# Editing a minibinder against 4-carboxymuconolactone decarboxylase

The starting design is a 66-residue helical minibinder that lays its second and third helices against bacterial 4-carboxymuconolactone decarboxylase. Every structure and binding change described here is computed, not measured.

Target sequence: MAYDADEKTLTAGMQVVEKLGLLAKANPALSDDLRMHTVTALFGTIWTREGLELQERSLITLASLISLNREHELRLHFRGARNLGISKAKIEEVILHLAHYSGWPTAVTANTVLTEVWDEMDGES

Starting binder: SEEEELMKELVEIVKEMLRQGKSITEIMDALFEVVKKKAHKLKDRSRYHLYWLILDAMQIAKEELQ

Predicted starting complex, target first:
Amino acid sequence: MAYDADEKTLTAGMQVVEKLGLLAKANPALSDDLRMHTVTALFGTIWTREGLELQERSLITLASLISLNREHELRLHFRGARNLGISKAKIEEVILHLAHYSGWPTAVTANTVLTEVWDEMDGES
Amino acid sequence: SEEEELMKELVEIVKEMLRQGKSITEIMDALFEVVKKKAHKLKDRSRYHLYWLILDAMQIAKEELQ
């Protein structure tokens, strides 16, 4: 049964993927359905809504992934946040804030991953 | 196969348009036109499958240009 997103929704999702710098970052382990829904339903419909700006959506996403300790997805979204122009310093403020709400070991892990992602991206340029 | 040939065509279109600085919208529009024109040659012509080909072509092209 085919997913019924229209061409406009697929295009909008790909625009968000490109803005996050994730176009070449497919996970080959994902099912076709999960990949398609990620581009269309998530990026094409949620991330395109006017109620929050892209940077705001990125920070909320980081807060969720940090607090749930989802390191793989967090690496992708730290990269995305940098590509949206969010500074390392601002992300460090988010991490410090969450240490007080989500726990200190969670914040330590998030900061470790942040440093690793930033070093990787610095090495790419 | 017909699908393999189509994928190669889509990837080359994306690579050329990326080199030219075309927008994602322009590239997606071009890919939609090609897949719709050639869908009759495919075993699976569902919208889902055609969209999947486009997503793969975008990713493969970007990887090859890096």
């Amino acid at each position: 049964m085919a997913y019924d997103a229209d061409e406009k929704t697929l295009t909008a999702g790909m625009q968000v993927v490109e803005k996050l710098g994730l176009l070449a970052k497919a996970n080959p382990a994902l099912s076709d359905d999960l990949r398609m829904h990620t581009v269309t339903a998530l990026f094409g419909t949620i991330w395109t809504r006017e109620g929050l700006e892209l940077q705001e959506r990125s920070l909320i996403t980081l807060a969720s992934l940090i607090s749930l300790n989802r390191e793989h997805e967090l690496r992708l979204h730290f990269r995305g946040a940098r590509n949206l122009g969010i500074s390392k310093a601002k992300i460090e403020e988010v991490i410090l804030h969450l240490a007080h709400y989500s726990g200190w070991p969670t914040a330590v892990t998030a900061n470790t991953v942040l440093t690793e992602v930033w070093d990787e991206m610095d090495g790419e340029s | 196969s017909e699908e393999e040939e189509l994928m190669k065509e889509l990837v080359e279109i994306v690579k050329e348009m990326l080199r030219q600085g075309k927008s994602i919208t322009e590239i997606m529009d071009a890919l939609f036109e090609v897949v719709k024109k050639k869908a009759h040659k495919l075993k699976d012509r569902s919208r889902y499958h055609l969209y999947w080909l486009i997503l793969d072509a975008m990713q493969i092209a970007k990887e090859e240009l890096q």

On binder helix 2, I24, M28 and F32 cover a target helix from E7 to E18. On helix 3, Y48, Y51, W52 and L55 gather around target M36. Salt bridges join binder K36, R47 and D56 to target E7, D4 and R35, respectively.

Each step edits the binder and is compared with the running best, initially this design.

## Step 1: I24V+F32R

What follows from I24V+F32R on helix 2?

Prediction: Affinity falls sharply, and the model cannot place the binder reliably. I24 lay against target M14, Q15 and E18, and F32 against target E7 and L10. Shrinking one and charging the other may weaken this nonpolar cover.

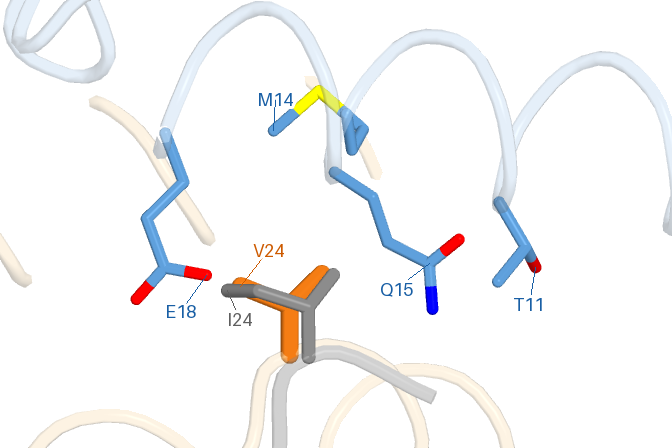
I24V near target M14, Q15 and E18, with the old side chain gray, the new one orange and target residues blue. Each close-up shows one of several predicted models, with close polar atoms joined by dashes; the description keeps to bonds found in a majority of the models.

## Step 2: K36F+Q59N

How does the binder fare with K36F+Q59N?

Prediction: Affinity falls. N59 keeps glutamine's contacts with target A26 and R35 and adds a hydrogen bond to the target L23 backbone. F36, however, only grazes target E7, so losing lysine's salt bridge is a plausible cost.

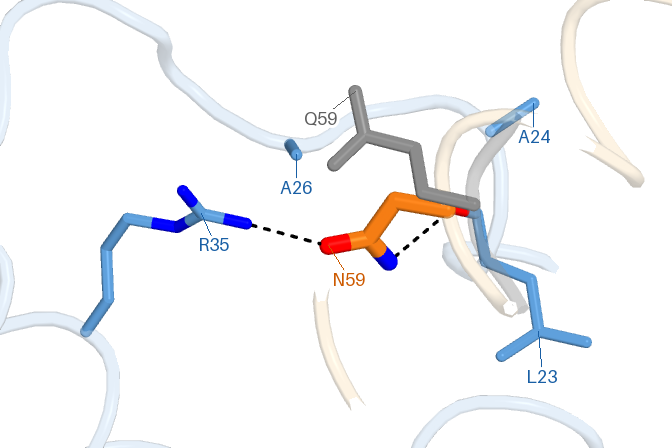
Q59N beside target L23, A26 and R35.

## Step 3: I24Q+R47E

What about I24Q+R47E, one edit on each contacting helix?

Prediction: A large fall in affinity comes with an uncertain pose. Glutamine puts a polar group where I24 met target M14. R47 paired with target D4 and hydrogen-bonded to the target A5 backbone, and glutamate could be repelled there.

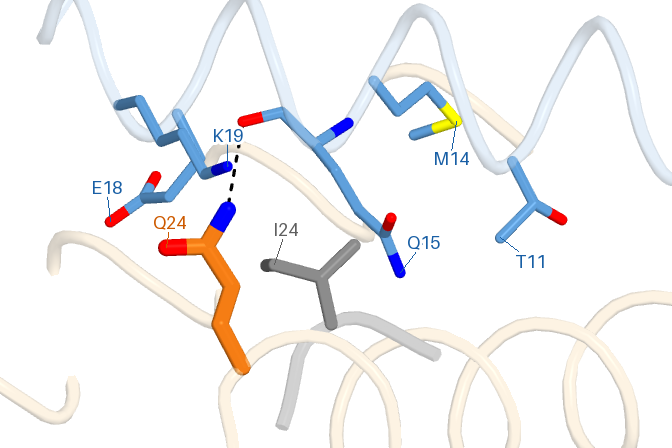
I24Q near target M14, Q15 and E18.

## Step 4: Y51I+D56V

Suppose helix 3 takes Y51I+D56V. What changes?

Prediction: Affinity drops steeply. I51 still meets target D6, L10 and M36, but loses tyrosine's contact and backbone hydrogen bond with target E7. V56 cannot form aspartate's salt bridge to target R35, and the binder K36 bridge also goes. New packing elsewhere apparently cannot compensate.

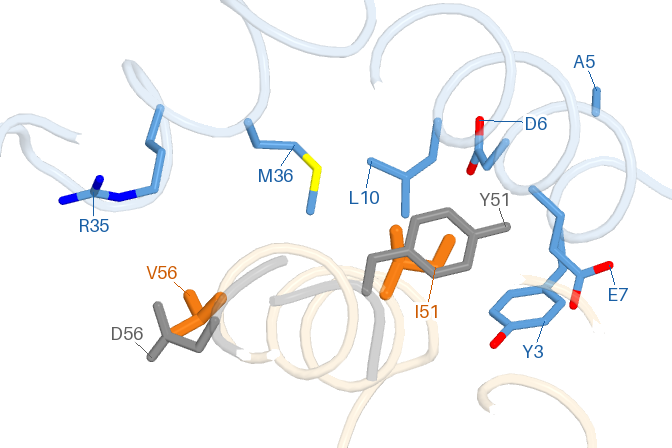
Y51I+D56V among target E7, L10, R35 and M36.

## Step 5: F32A+Y48H

What happens when F32A+Y48H replaces two large aromatics?

Prediction: The result is lower affinity. A32 loses target L10 and hardly reaches target E7. H48 retains a hydrogen bond to target D33, but not tyrosine's backbone bonds or its packing against target A2, Y3, D32 and M36. Binder D29 also ends up near the like-charged target E7.

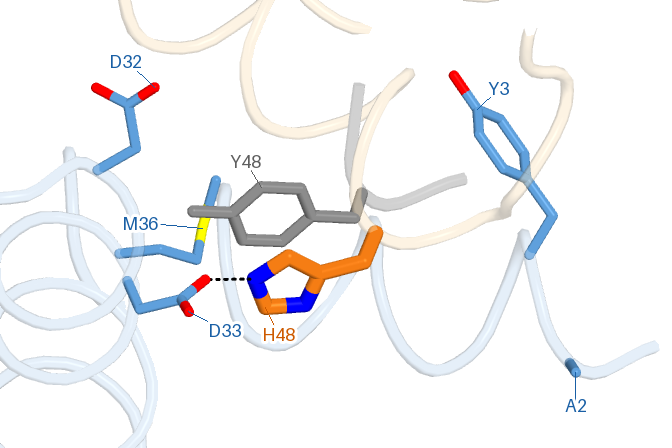
Y48H near target Y3, D32, D33 and M36.

## Step 6: R47H+K62R

Where does R47H+K62R, at opposite ends of helix 3, leave the design?

Prediction: Affinity declines. R62 stays against target L23 and A24 and gains a salt bridge to target E18. H47 lets go of target D4 and A5, while binder L55 loses target L10 and its backbone bond to target R35. The responsible edit is unclear.

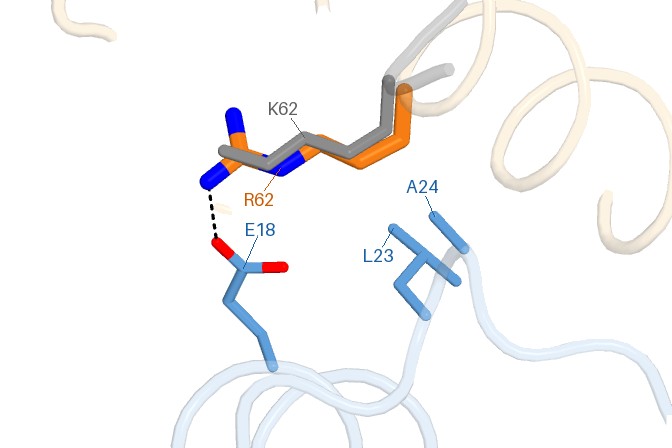
K62R beside target E18, L23 and A24.

## Step 7: F32M+D56L

What is the effect of F32M+D56L?

Prediction: Affinity falls a long way, and no dependable pose emerges. Flexible methionine may cover target E7 and L10 less well than a flat ring, and leucine offers target R35 no polar partner.

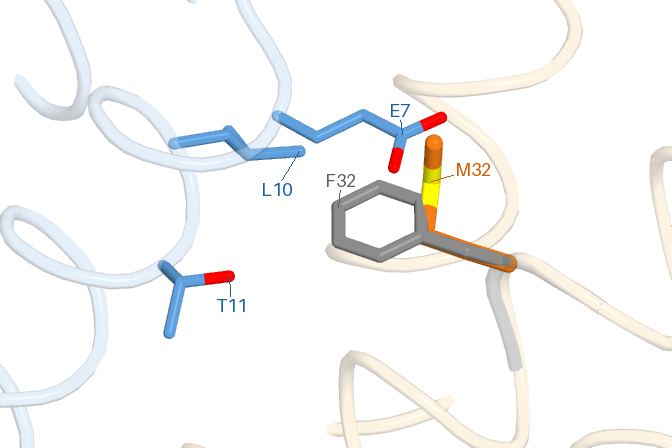
F32M near target E7, L10 and T11, with the variant laid onto the earlier design's pose.

## Step 8: I24L+M28I

Both edits in I24L+M28I stay hydrophobic. What results?

Prediction: The fall in affinity is large. L24 keeps isoleucine's partners. I28 still meets target T11 and M14 but loses target L10, as does binder L55, and binder Q59 leaves target A26. Shape probably matters here, since isoleucine branches early and lacks methionine's reach.

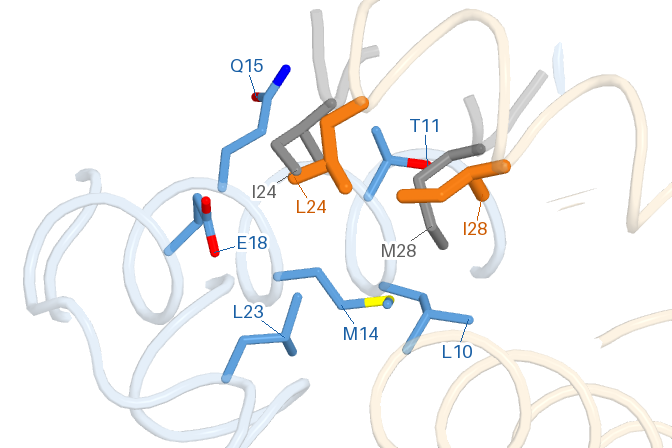
I24L+M28I along target L10, T11, M14, Q15 and E18.

## Step 9: W52M+D56N

How does helix 3 respond to W52M+D56N?

Prediction: Affinity rises, and both edits join the running best. M52 rests against target D32 and M36 without tryptophan's hydrogen bond to D32. N56 replaces the salt bridge to target R35 with a hydrogen bond. These contacts do not explain the gain, though removing a negative charge near target D32 might help.

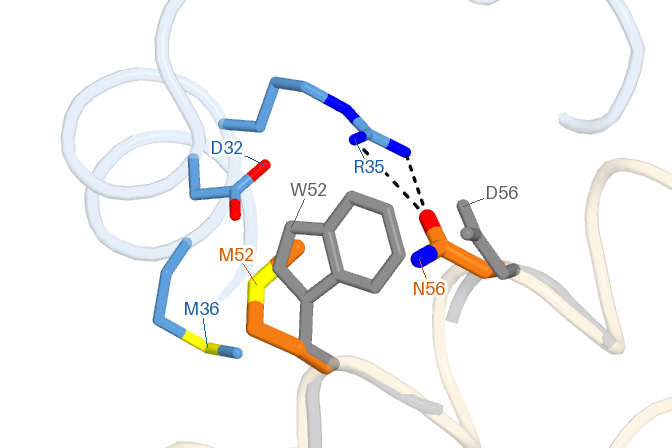
W52M+D56N beside target D32, R35 and M36.

## Step 10: Y51W+M52P

On this background, what does Y51W+M52P do?

Prediction: Affinity goes down. W51 adds contact with target A5 but loses the hydrogen bond to the target E7 backbone. P52 keeps methionine's partners, yet proline can distort a helix, which might explain why binder Y48 loses its hydrogen bonds to target D32 and D33.

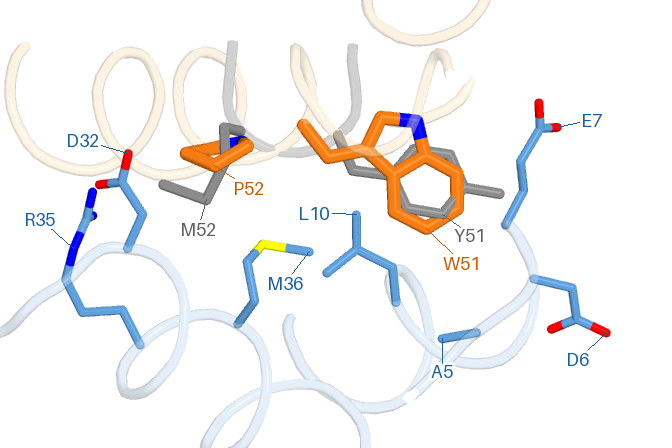
Y51W+M52P near target A5, E7, D32 and M36.

## Step 11: F32E+Y48L

What should we expect from F32E+Y48L?

Prediction: Affinity plunges, and the binder's placement is in doubt. Glutamate would bring negative charge to the ring's place beside target E7 and L10. Leucine lacks both tyrosine's flat face and its ability to hydrogen-bond with target D32 and D33.

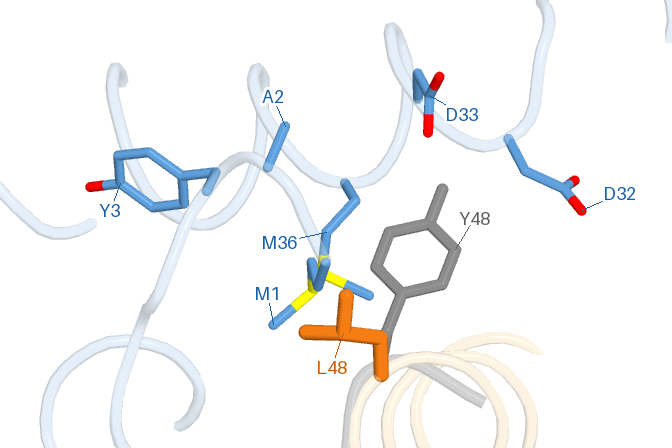
Y48L near target Y3, D32, D33 and M36, with the variant laid onto the earlier design's pose.

## Step 12: M58Q+Q59L

What if M58Q+Q59L reverses the polarity of two neighbors?

Prediction: Affinity falls heavily. Q58 only brushes target M14, against which methionine nestled. L59 shifts from target A26 to L23 and R35, and binder N56 switches its hydrogen bond from target R35 to D32. Lost nonpolar contact and this rearrangement could both contribute.

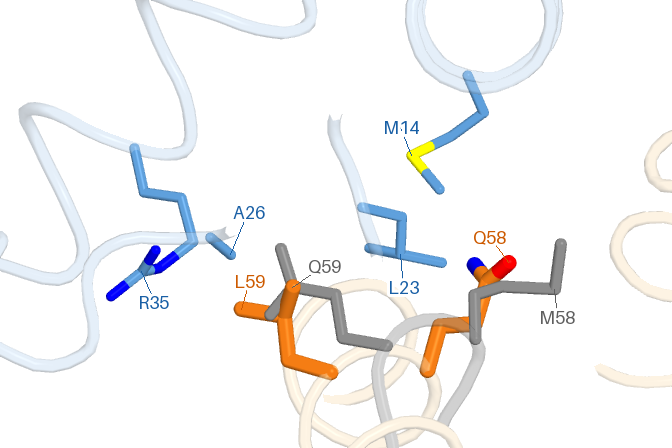
M58Q+Q59L among target M14, L23, A26 and R35.

## Step 13: M28N+F32V

Back on helix 2, what comes of M28N+F32V?

Prediction: Affinity decreases. N28 trades packing against target L10, T11 and M14 for a hydrogen bond to T11, and V32 reaches only target E7. Neither now covers target L10, a likely cost. The binder K36 salt bridge also disappears.

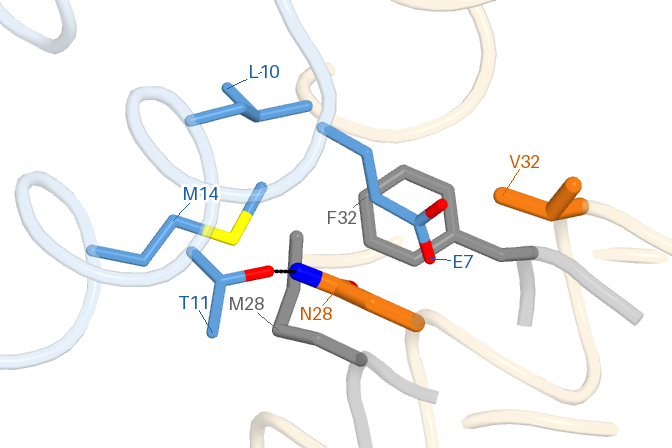
M28N+F32V along target E7, L10, T11 and M14.

## Step 14: R47H+M52L

What happens with R47H+M52L?

Prediction: Affinity is essentially unchanged, and the running best stands. L52 meets target D32 and M36 as methionine does, while H47 again releases target D4 and A5. Those arginine contacts may be dispensable, which casts suspicion on K62R in step 6, although the background differs and L52 could mask a loss.

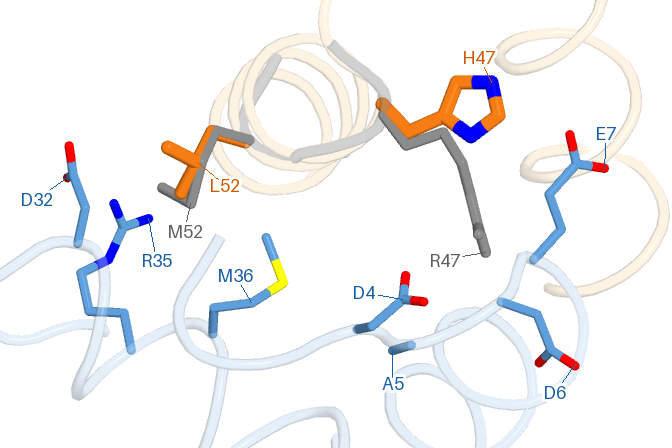
R47H+M52L near target D4, A5, D32 and M36.

## Step 15: L55S+Q66L

How does L55S+Q66L play out?

Prediction: Affinity falls substantially, with no trustworthy pose. Binder L55 sat against target M14 and V39, where small, polar serine would probably leave a gap. The terminal Q66 only skimmed target A24, making its edit the less likely cause.

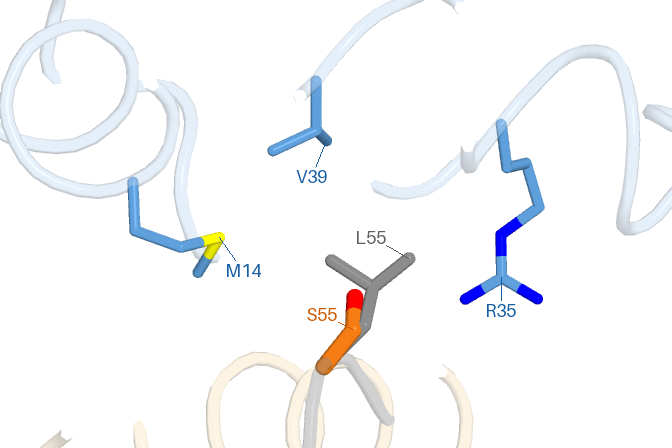
L55S near target M14, R35 and V39, with the variant laid onto the earlier design's pose.

## Step 16: L18F+Y48F

What do the phenylalanines of L18F+Y48F bring?

Prediction: Affinity rises, and both edits are kept. On helix 1, F18 reaches target L23, whereas leucine made no lasting target contact. F48 gives up tyrosine's hydrogen bonds but lies against target Y3, D32, D33 and M36. Broader packing may explain the gain, though neither edit is tested alone.

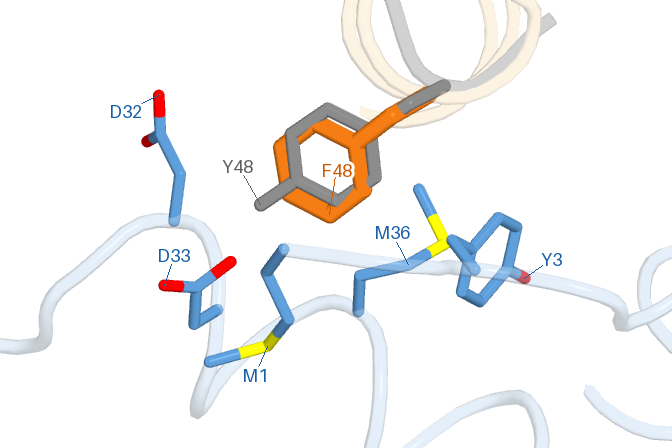
Y48F beside target Y3, D32, D33 and M36.

## What this target wants from a binder

The best design overall carries L18F+Y48F+W52M+D56N. Its predicted affinity is far above that of the start, and its interface is modelled with confidence.

Final binder: SEEEELMKELVEIVKEMFRQGKSITEIMDALFEVVKKKAHKLKDRSRFHLYMLILNAMQIAKEELQ

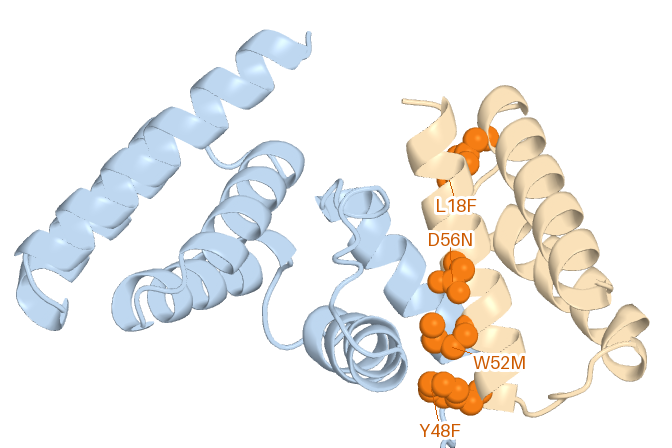
The whole final complex, with the target pale blue, the binder pale orange and side chains that differ from the start as orange spheres.

Because the edits come in pairs, preferences at single positions are inferences. The predictions favor well-fitted hydrophobic cover of target L10, M14, M36 and V39, supplied by binder I24, M28, F32, L55 and M58, with methionine or leucine at 52. They also favor aromatics in the binder: phenylalanine at 18 for target L23, phenylalanine at 48 for target Y3 and M36, and tyrosine at 51, which hydrogen-bonds to the target E7 backbone.

Around this core, the favored design offers target R35 the neutral amides N56 and Q59, and pairs binder K36 and K62 with target E7 and E18. Binder R47 appears more negotiable.

The predictions argue against shrinking, reshaping or charging the core side chains, putting proline in helix 3, or placing a hydrophobic residue at binder position 56. An added hydrogen bond or salt bridge is no guarantee of higher predicted affinity.